Mutating a two-helix minibinder against a Halothiobacillus hemerythrin domain

The target is a hemerythrin domain-containing protein from Halothiobacillus.

Target sequence: MQRHAILIPRSREHHRSLRLARDLQRAELDAAYGQRQIRAAADDLRRHFSEEEKTFAVWVTELPDSHTVLSLLDRMHREHRSLIAIIDVLCADAPDFEPGAGSLSRRLAYHTFGQLLAEHIAFEERSLFPALQDCCLMAVSEMPAGVRPGVRPGVRPGVRPGVRHS

Starting binder: VSEEEEERILRRLARRFARILKRMAEDHEREMRREGSEESEEERAERTRRFSRRSFLRVLRSLERELEEELQ

Modelled complex:
Amino acid sequence: MQRHAILIPRSREHHRSLRLARDLQRAELDAAYGQRQIRAAADDLRRHFSEEEKTFAVWVTELPDSHTVLSLLDRMHREHRSLIAIIDVLCADAPDFEPGAGSLSRRLAYHTFGQLLAEHIAFEERSLFPALQDCCLMAVSEMPAGVRPGVRPGVRPGVRPGVRHS
Amino acid sequence: VSEEEEERILRRLARRFARILKRMAEDHEREMRREGSEESEEERAERTRRFSRRSFLRVLRSLERELEEELQ
């Protein structure tokens, strides 16, 4: 399935985040290195979640109502909140992660976060993004013949044979 | 305990940890919907973040003991 132009920047960010997730799951990392990796990525991850929420809030107002899309967006918001909470825990210093003590506990935490992050990305790429695109296709199909949505900036009917897709 | 066995145990526990956290989050969301609270969207988001933080730390401490026992 071709990725809608609105989603392409988010999918590129997902590739970087998947690398982080893998690094955290393969780690014979010392705990300090794992924490540095998460701290270095934290602002980018928070921004990524915020951009998705803003972008999709606007985009969904231009699409037909869909219980499926709204339910998937609710799940996205819930998972963003949970991941942010975990990022905050993993970025914090003591008392939750004592240096030297609980090194295996920190590795368990990093593995688990990496797995949750990867699963969240898979959810978005395999469920949310296709549902948004399908909803967009339905919007074009329901328009009168003389009115096509191909003139909207930043939204391209790239999966439609098209009036505007090049 | 070999390095290979340690890694296997760690991966298994991390998968279980992630499953437990996802189930707890889903249950919490259902409970919030049943309550019919008049919370704002921001207040719901903050409750969810607090719950997720507590859940993460609580389960981590529980599995930490199990991890130590398996590596003895």

All structures and binding outcomes here are computed, with no affinity measurements behind them.

The first candidate makes two mutations to the starting binder, Glu7→Asp and Glu64→Asp. Glu7, on helix 1, only grazes target Gln25, Arg107 and His111, while Glu64, on helix 2, rests on target Ser105. Predicted affinity is much lower. Asp7 reaches target Ala27 and Asp64 hydrogen-bonds to Ser105, but binder Leu71 leaves target Leu104. Shortening the acids may shift the end of helix 2, though neither mutation can be singled out.

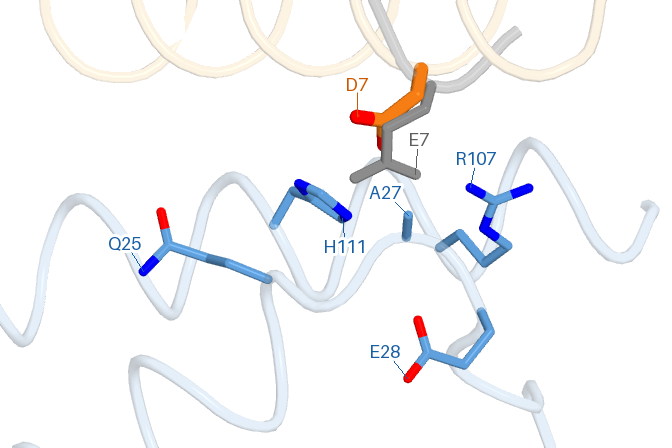
Glu7→Asp near target Ala27, Arg107 and His111, with the old side chain gray, the new one orange and target residues blue. Here and below, any dashes link polar atoms that lie close in one sampled model; the text follows the consensus of the predictions, so the two can differ.

Leu57→Lys changes a helix 2 leucine that lies against target Val89 and Asp96. This candidate is less likely to bind, by the model. The lysine keeps Val89 but loses Asp96 instead of pairing with it. A branched hydrocarbon probably suits the valine better than a flexible, charged chain.

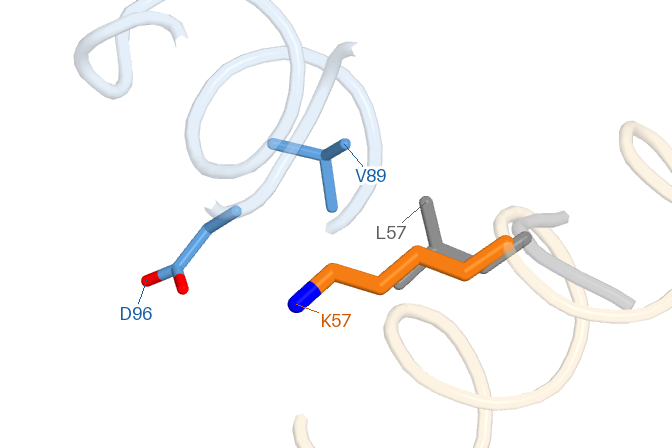
Leu57→Lys with target Val89 and Asp96.

Glu29→Met replaces a helix 1 acid that leans on target Arg78. Predicted affinity drops sharply. Methionine still touches Arg78, and binder Leu10 loses target Arg107. Removing a negative charge beside an arginine may contribute, but the contacts do not explain so large a fall.

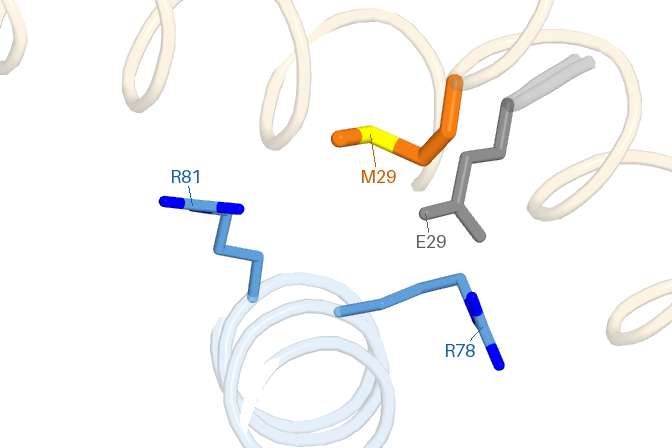
Glu29→Met with target Arg78 and Arg81.

Glu64→Lys reverses the charge of the binder residue resting on target Ser105. By the model, the candidate is far less likely to bind. The lysine keeps Ser105 and adds a salt bridge to target Glu98, so the contacts leave the decline unexplained. An extra ion pair does not guarantee a better design.

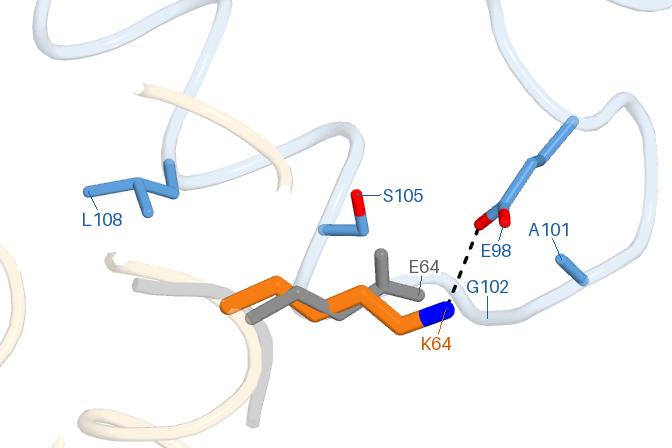
Glu64→Lys with target Glu98, Ser105 and Leu108.

Ala45→Asp and Phe56→Met come together on helix 2. Ala45 touches target Arg81, and Phe56 fills a hydrophobic patch made of target Ile86, Val89, Leu90 and Ala109. Predicted affinity is much lower, and the binder can no longer be placed reliably. Losing the broad aromatic ring is a plausible cause, although Asp45 may share the responsibility.

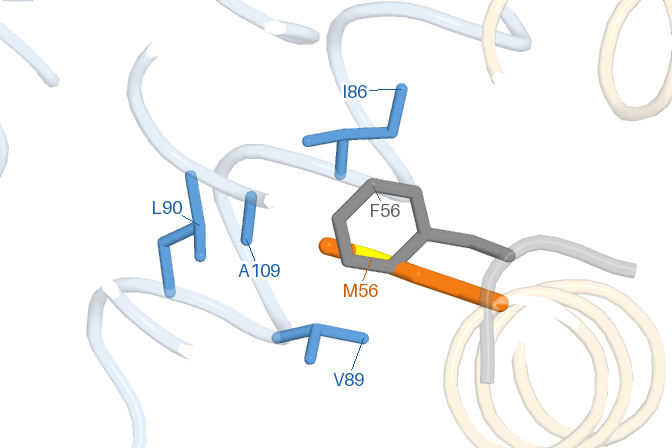
Phe56→Met with target Ile86, Val89, Leu90 and Ala109.

Another candidate combines Glu7→Asn, at the lightly engaged helix 1 position, with Leu60→Val. Leu60 nestles against target Phe97, Leu108 and Ala109. The result is much less likely to bind, by the model. Asn7 meets target Ala27, but Val60 gives up all three hydrophobic partners and only brushes target Ser105. Valine is probably too short to reach them, though it is not tested alone.

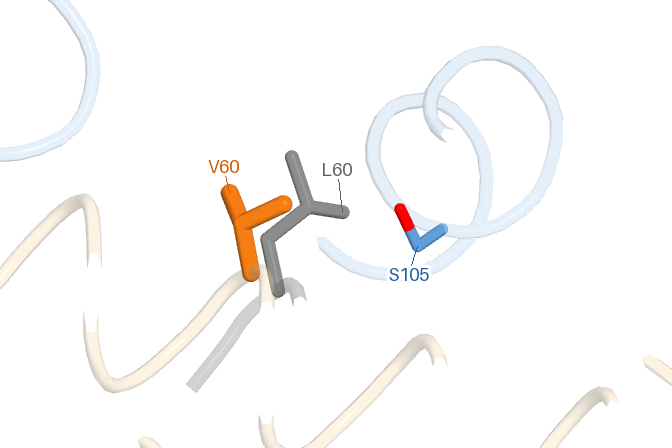
Leu60→Val near target Ser105, with the old binder laid onto the new pose.

Phe17→Arg and Leu67→Ile alter one residue on each helix. Phe17 covers target Leu108 and Thr112, and Leu67 contacts target Leu104 and Leu108. Predicted affinity falls steeply, and no dependable pose emerges. Burying a charge where a ring met nonpolar surface is the likelier problem, since the leucine swap is chemically mild.

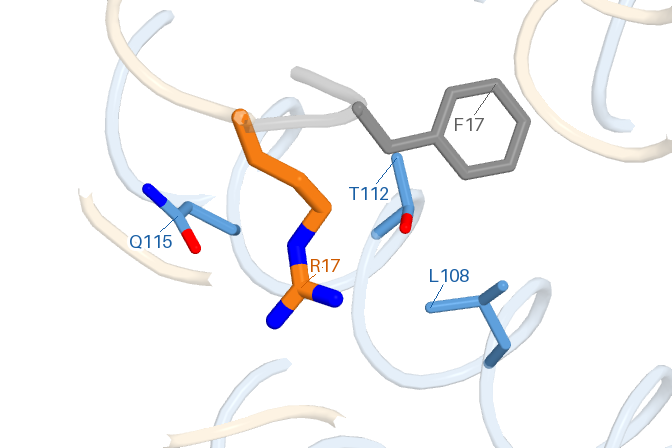
Phe17→Arg near target Leu108, Thr112 and Gln115, with the variant laid onto the earlier design's pose.

Glu7→Trp is paired with Glu29→Pro, replacing the acid that skims target His111 and the one against target Arg78. Predicted affinity is about unchanged. The tryptophan spreads over target Arg26, Ala27 and His111, while the proline scarcely reaches Arg78 and binder Arg33 loses its salt bridge to target Asp74. Gains and losses may cancel. Either way, an acid at position 29 is not indispensable, so charge alone is an incomplete explanation for the methionine result.

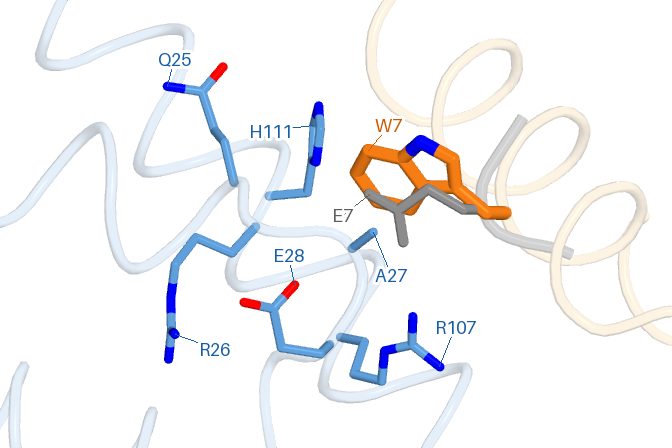
Glu7→Trp with target Arg26, Ala27, Arg107 and His111.

Ala25→Tyr and Ser52→Thr enlarge two small binder residues. Ala25 has only glancing contact with target Arg78 and Ser82, and Ser52 hydrogen-bonds to that same serine. Predicted affinity is lower. Tyr25 lies on both residues and hydrogen-bonds to target Arg81, while Thr52 moves to target Ala85. Binder Ala45, Thr48 and Arg49 all lose Arg81, suggesting that the bulky ring draws it away from helix 2, though the threonine could also matter.

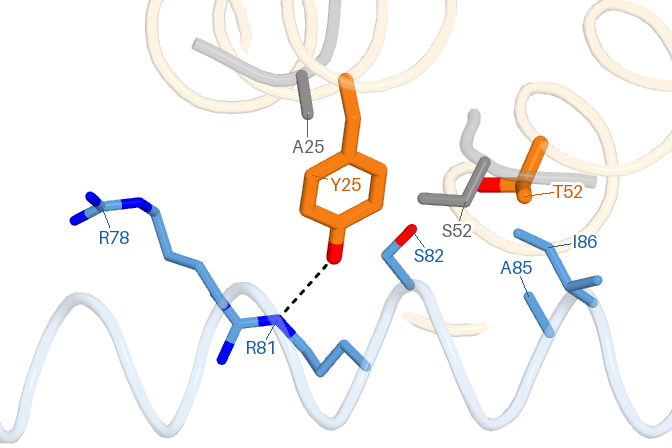
Ala25→Tyr and Ser52→Thr with target Arg78, Arg81, Ser82 and Ala85.

Ala18→Ser and Lys22→Met change two helix 1 residues that both touch target Leu116, with Lys22 also forming a salt bridge to target Glu119. The model makes this candidate much less likely to bind. Both new residues keep Leu116, and Met22 adds target Glu79, but the bridge is gone. A hydroxyl pressed against leucine may be costly, as may methionine among acids, and the two effects cannot be separated.

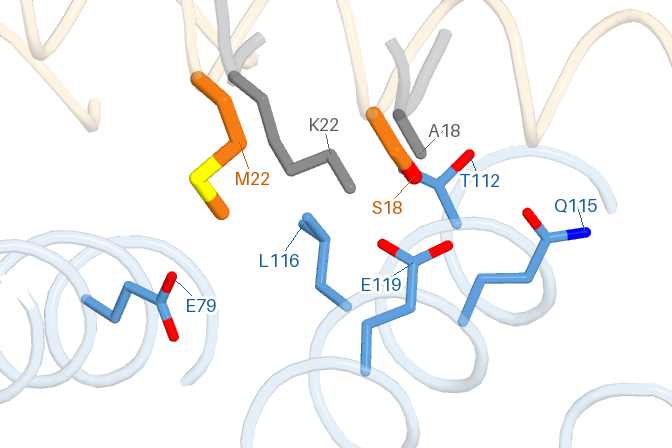
Ala18→Ser and Lys22→Met with target Glu79, Leu116 and Glu119.

Arg49→Glu reverses a helix 2 charge that sits against target Arg81, positive beside positive. Predicted affinity is higher, and this candidate replaces the starting binder as the working design. Glu49 stays against Arg81 and now forms a salt bridge with it. Turning repulsion into attraction probably outweighs the new proximity to another acid, target Asp88.

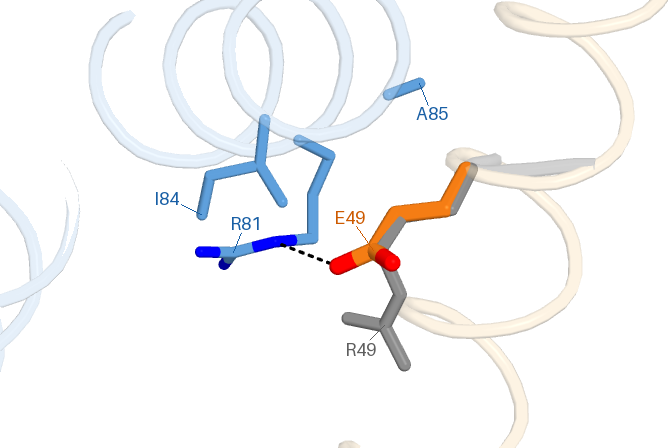
Arg49→Glu with target Arg81, Ile84 and Ala85.

Glu7→Asn is now made alone in the working design, where Glu7 rests on target Ala27. Predicted affinity holds roughly steady, and the mutation is not kept. Asn7 retains Ala27 and adds a hydrogen bond to target Arg107, which perhaps counts for little at an exposed edge. This tolerance points to Leu60→Val as the harmful half of the earlier pair.

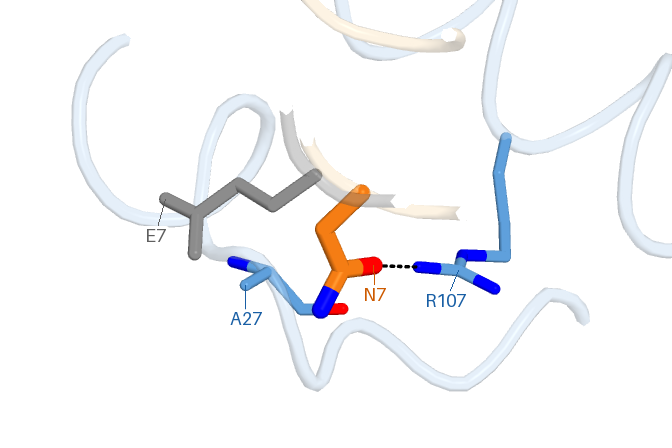
Glu7→Asn with target Ala27 and Arg107.

Lys22→His and Arg33→Ser remove two of the binder's salt bridges, to target Glu119 and Asp74 respectively. Lys22 also touches target Leu116. By the model, the candidate is about as likely to bind as the working design, which stays. His22 keeps Leu116 and hydrogen-bonds to Glu119, while Ser33 finds no lasting partner. Neither bridge appears essential.

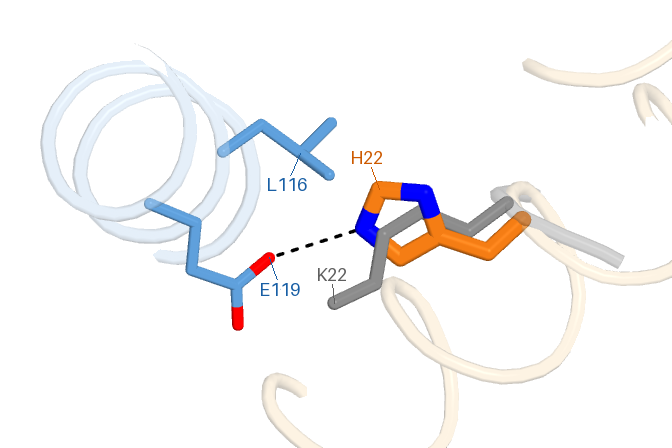
Lys22→His with target Leu116 and Glu119.

Lys22→Glu puts an acid in place of the lysine that contacts target Leu116 and Glu119. There is no real change in predicted affinity, and Lys22 is retained. Glu22 loses Leu116 and faces the like charge of Glu119, but binder Arg19 takes over the salt bridge, which may compensate. With position 22 this forgiving, Ala18→Ser becomes the stronger suspect in the earlier pair.

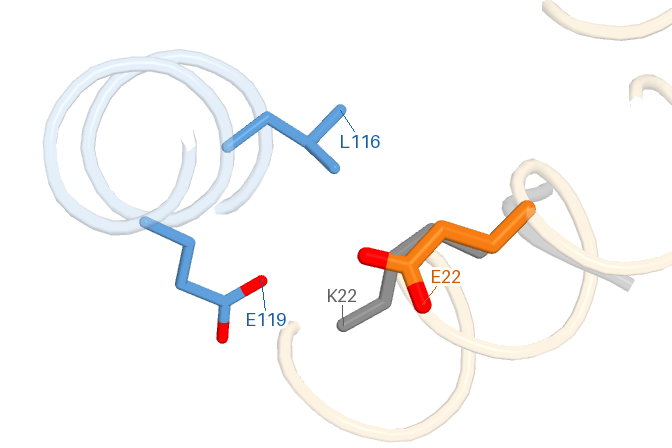
Lys22→Glu with target Leu116 and Glu119.

Leu13→Glu and Ala14→Ser make a stretch of helix 1 more polar. Leu13 hardly reaches target Leu108, and Ala14 sits on target His111. Predicted affinity stays about level, so neither is adopted. Glu13 remains marginal, and Ser14 touches both His111 and target Thr112. Position 13 probably lies outside the core, and a small hydroxyl seems acceptable beside these polar target residues.

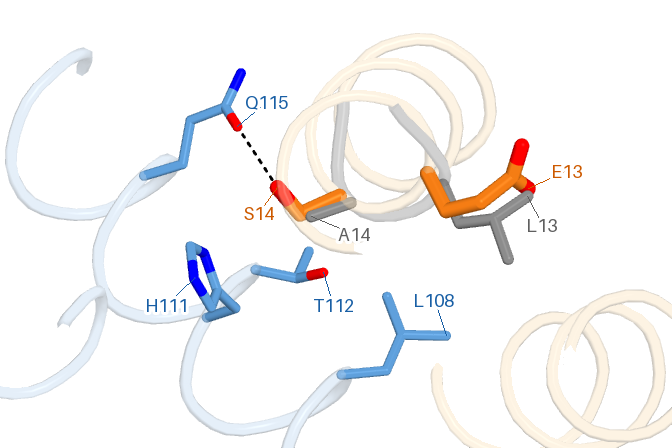
Ala14→Ser and Leu13→Glu with target Leu108, His111 and Thr112.

Ser52→Val and Glu64→Ser change two helix 2 residues that each touch and hydrogen-bond to a target serine, Ser82 and Ser105 respectively. This candidate is more likely to bind, by the model, and becomes the working design. Val52 trades its hydrogen bond for packing across Ser82 and target Ala85, and binder Glu49 and Arg53 also settle onto Ala85. Ser64 preserves the Ser105 hydrogen bond with a short, neutral side chain. Closer nonpolar packing and the loss of a charge may each help, but neither mutation is isolated.

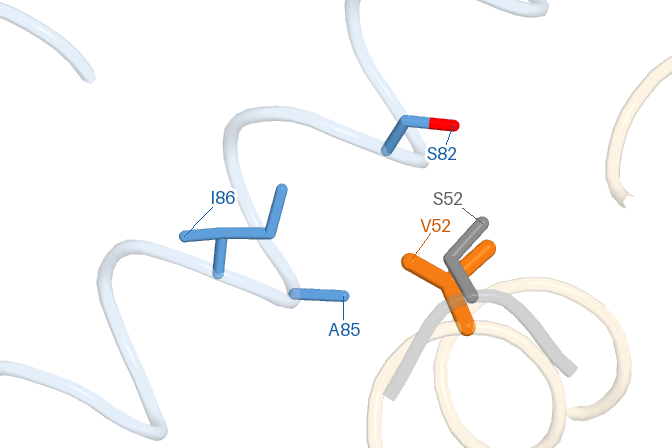
Ser52→Val with target Ser82, Ala85 and Ile86.

Glu7→Gln and Leu67→Ile are conservative swaps at binder residues that contact target Ala27 and Leu104 respectively. Predicted affinity is much the same, and the working design stands. Gln7 keeps Ala27, and Ile67 touches Leu104 and target Leu108. Isoleucine seems to serve as well as leucine here, which supports Phe17→Arg as the reason the earlier pair lost its pose.

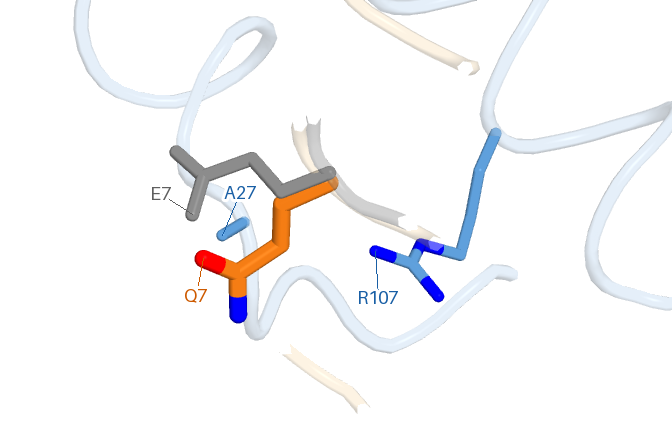
Glu7→Gln with target Ala27 and Arg107.

The best design overall carries Arg49→Glu, Ser52→Val and Glu64→Ser. Its predicted affinity is much higher than that of the starting binder, and its interface is modelled with confidence.

Final binder: VSEEEEERILRRLARRFARILKRMAEDHEREMRREGSEESEEERAERTERFVRRSFLRVLRSLSRELEEELQ

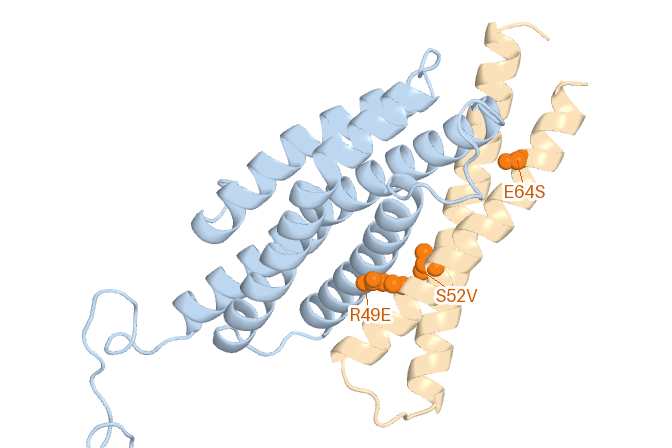
The final complex, with the target pale blue, the binder pale orange and the side chains that differ from the start as orange spheres.

Against this target, the predictions favor a hydrophobic core shared by both binder helices. Phe17 covers target Leu108 and Thr112, Phe56 fills the patch around target Ile86, Val89, Leu90 and Ala109, and Leu60 reaches target Phe97, Leu108 and Ala109. Leu57 adds target Val89, and either leucine or isoleucine at 67 covers target Leu104. Shrinking or charging these core side chains is best avoided, as is, probably, making Ala18 polar beside target Leu116, although much of this evidence comes from paired mutations.

Around the core, the predictions favor an acid at binder position 49 facing target Arg81 and, as a pair, a small hydrophobic residue at 52 against target Ala85 and a short, neutral hydrogen-bonding residue at 64 beside target Ser105. They disfavor arginine at 49, lysine at 64, methionine at 29 and possibly a bulky ring at 25. Binder positions 7, 13, 14, 22 and 33 accept several changes with little predicted effect, and an added polar contact at the rim is not by itself a sign of higher predicted affinity.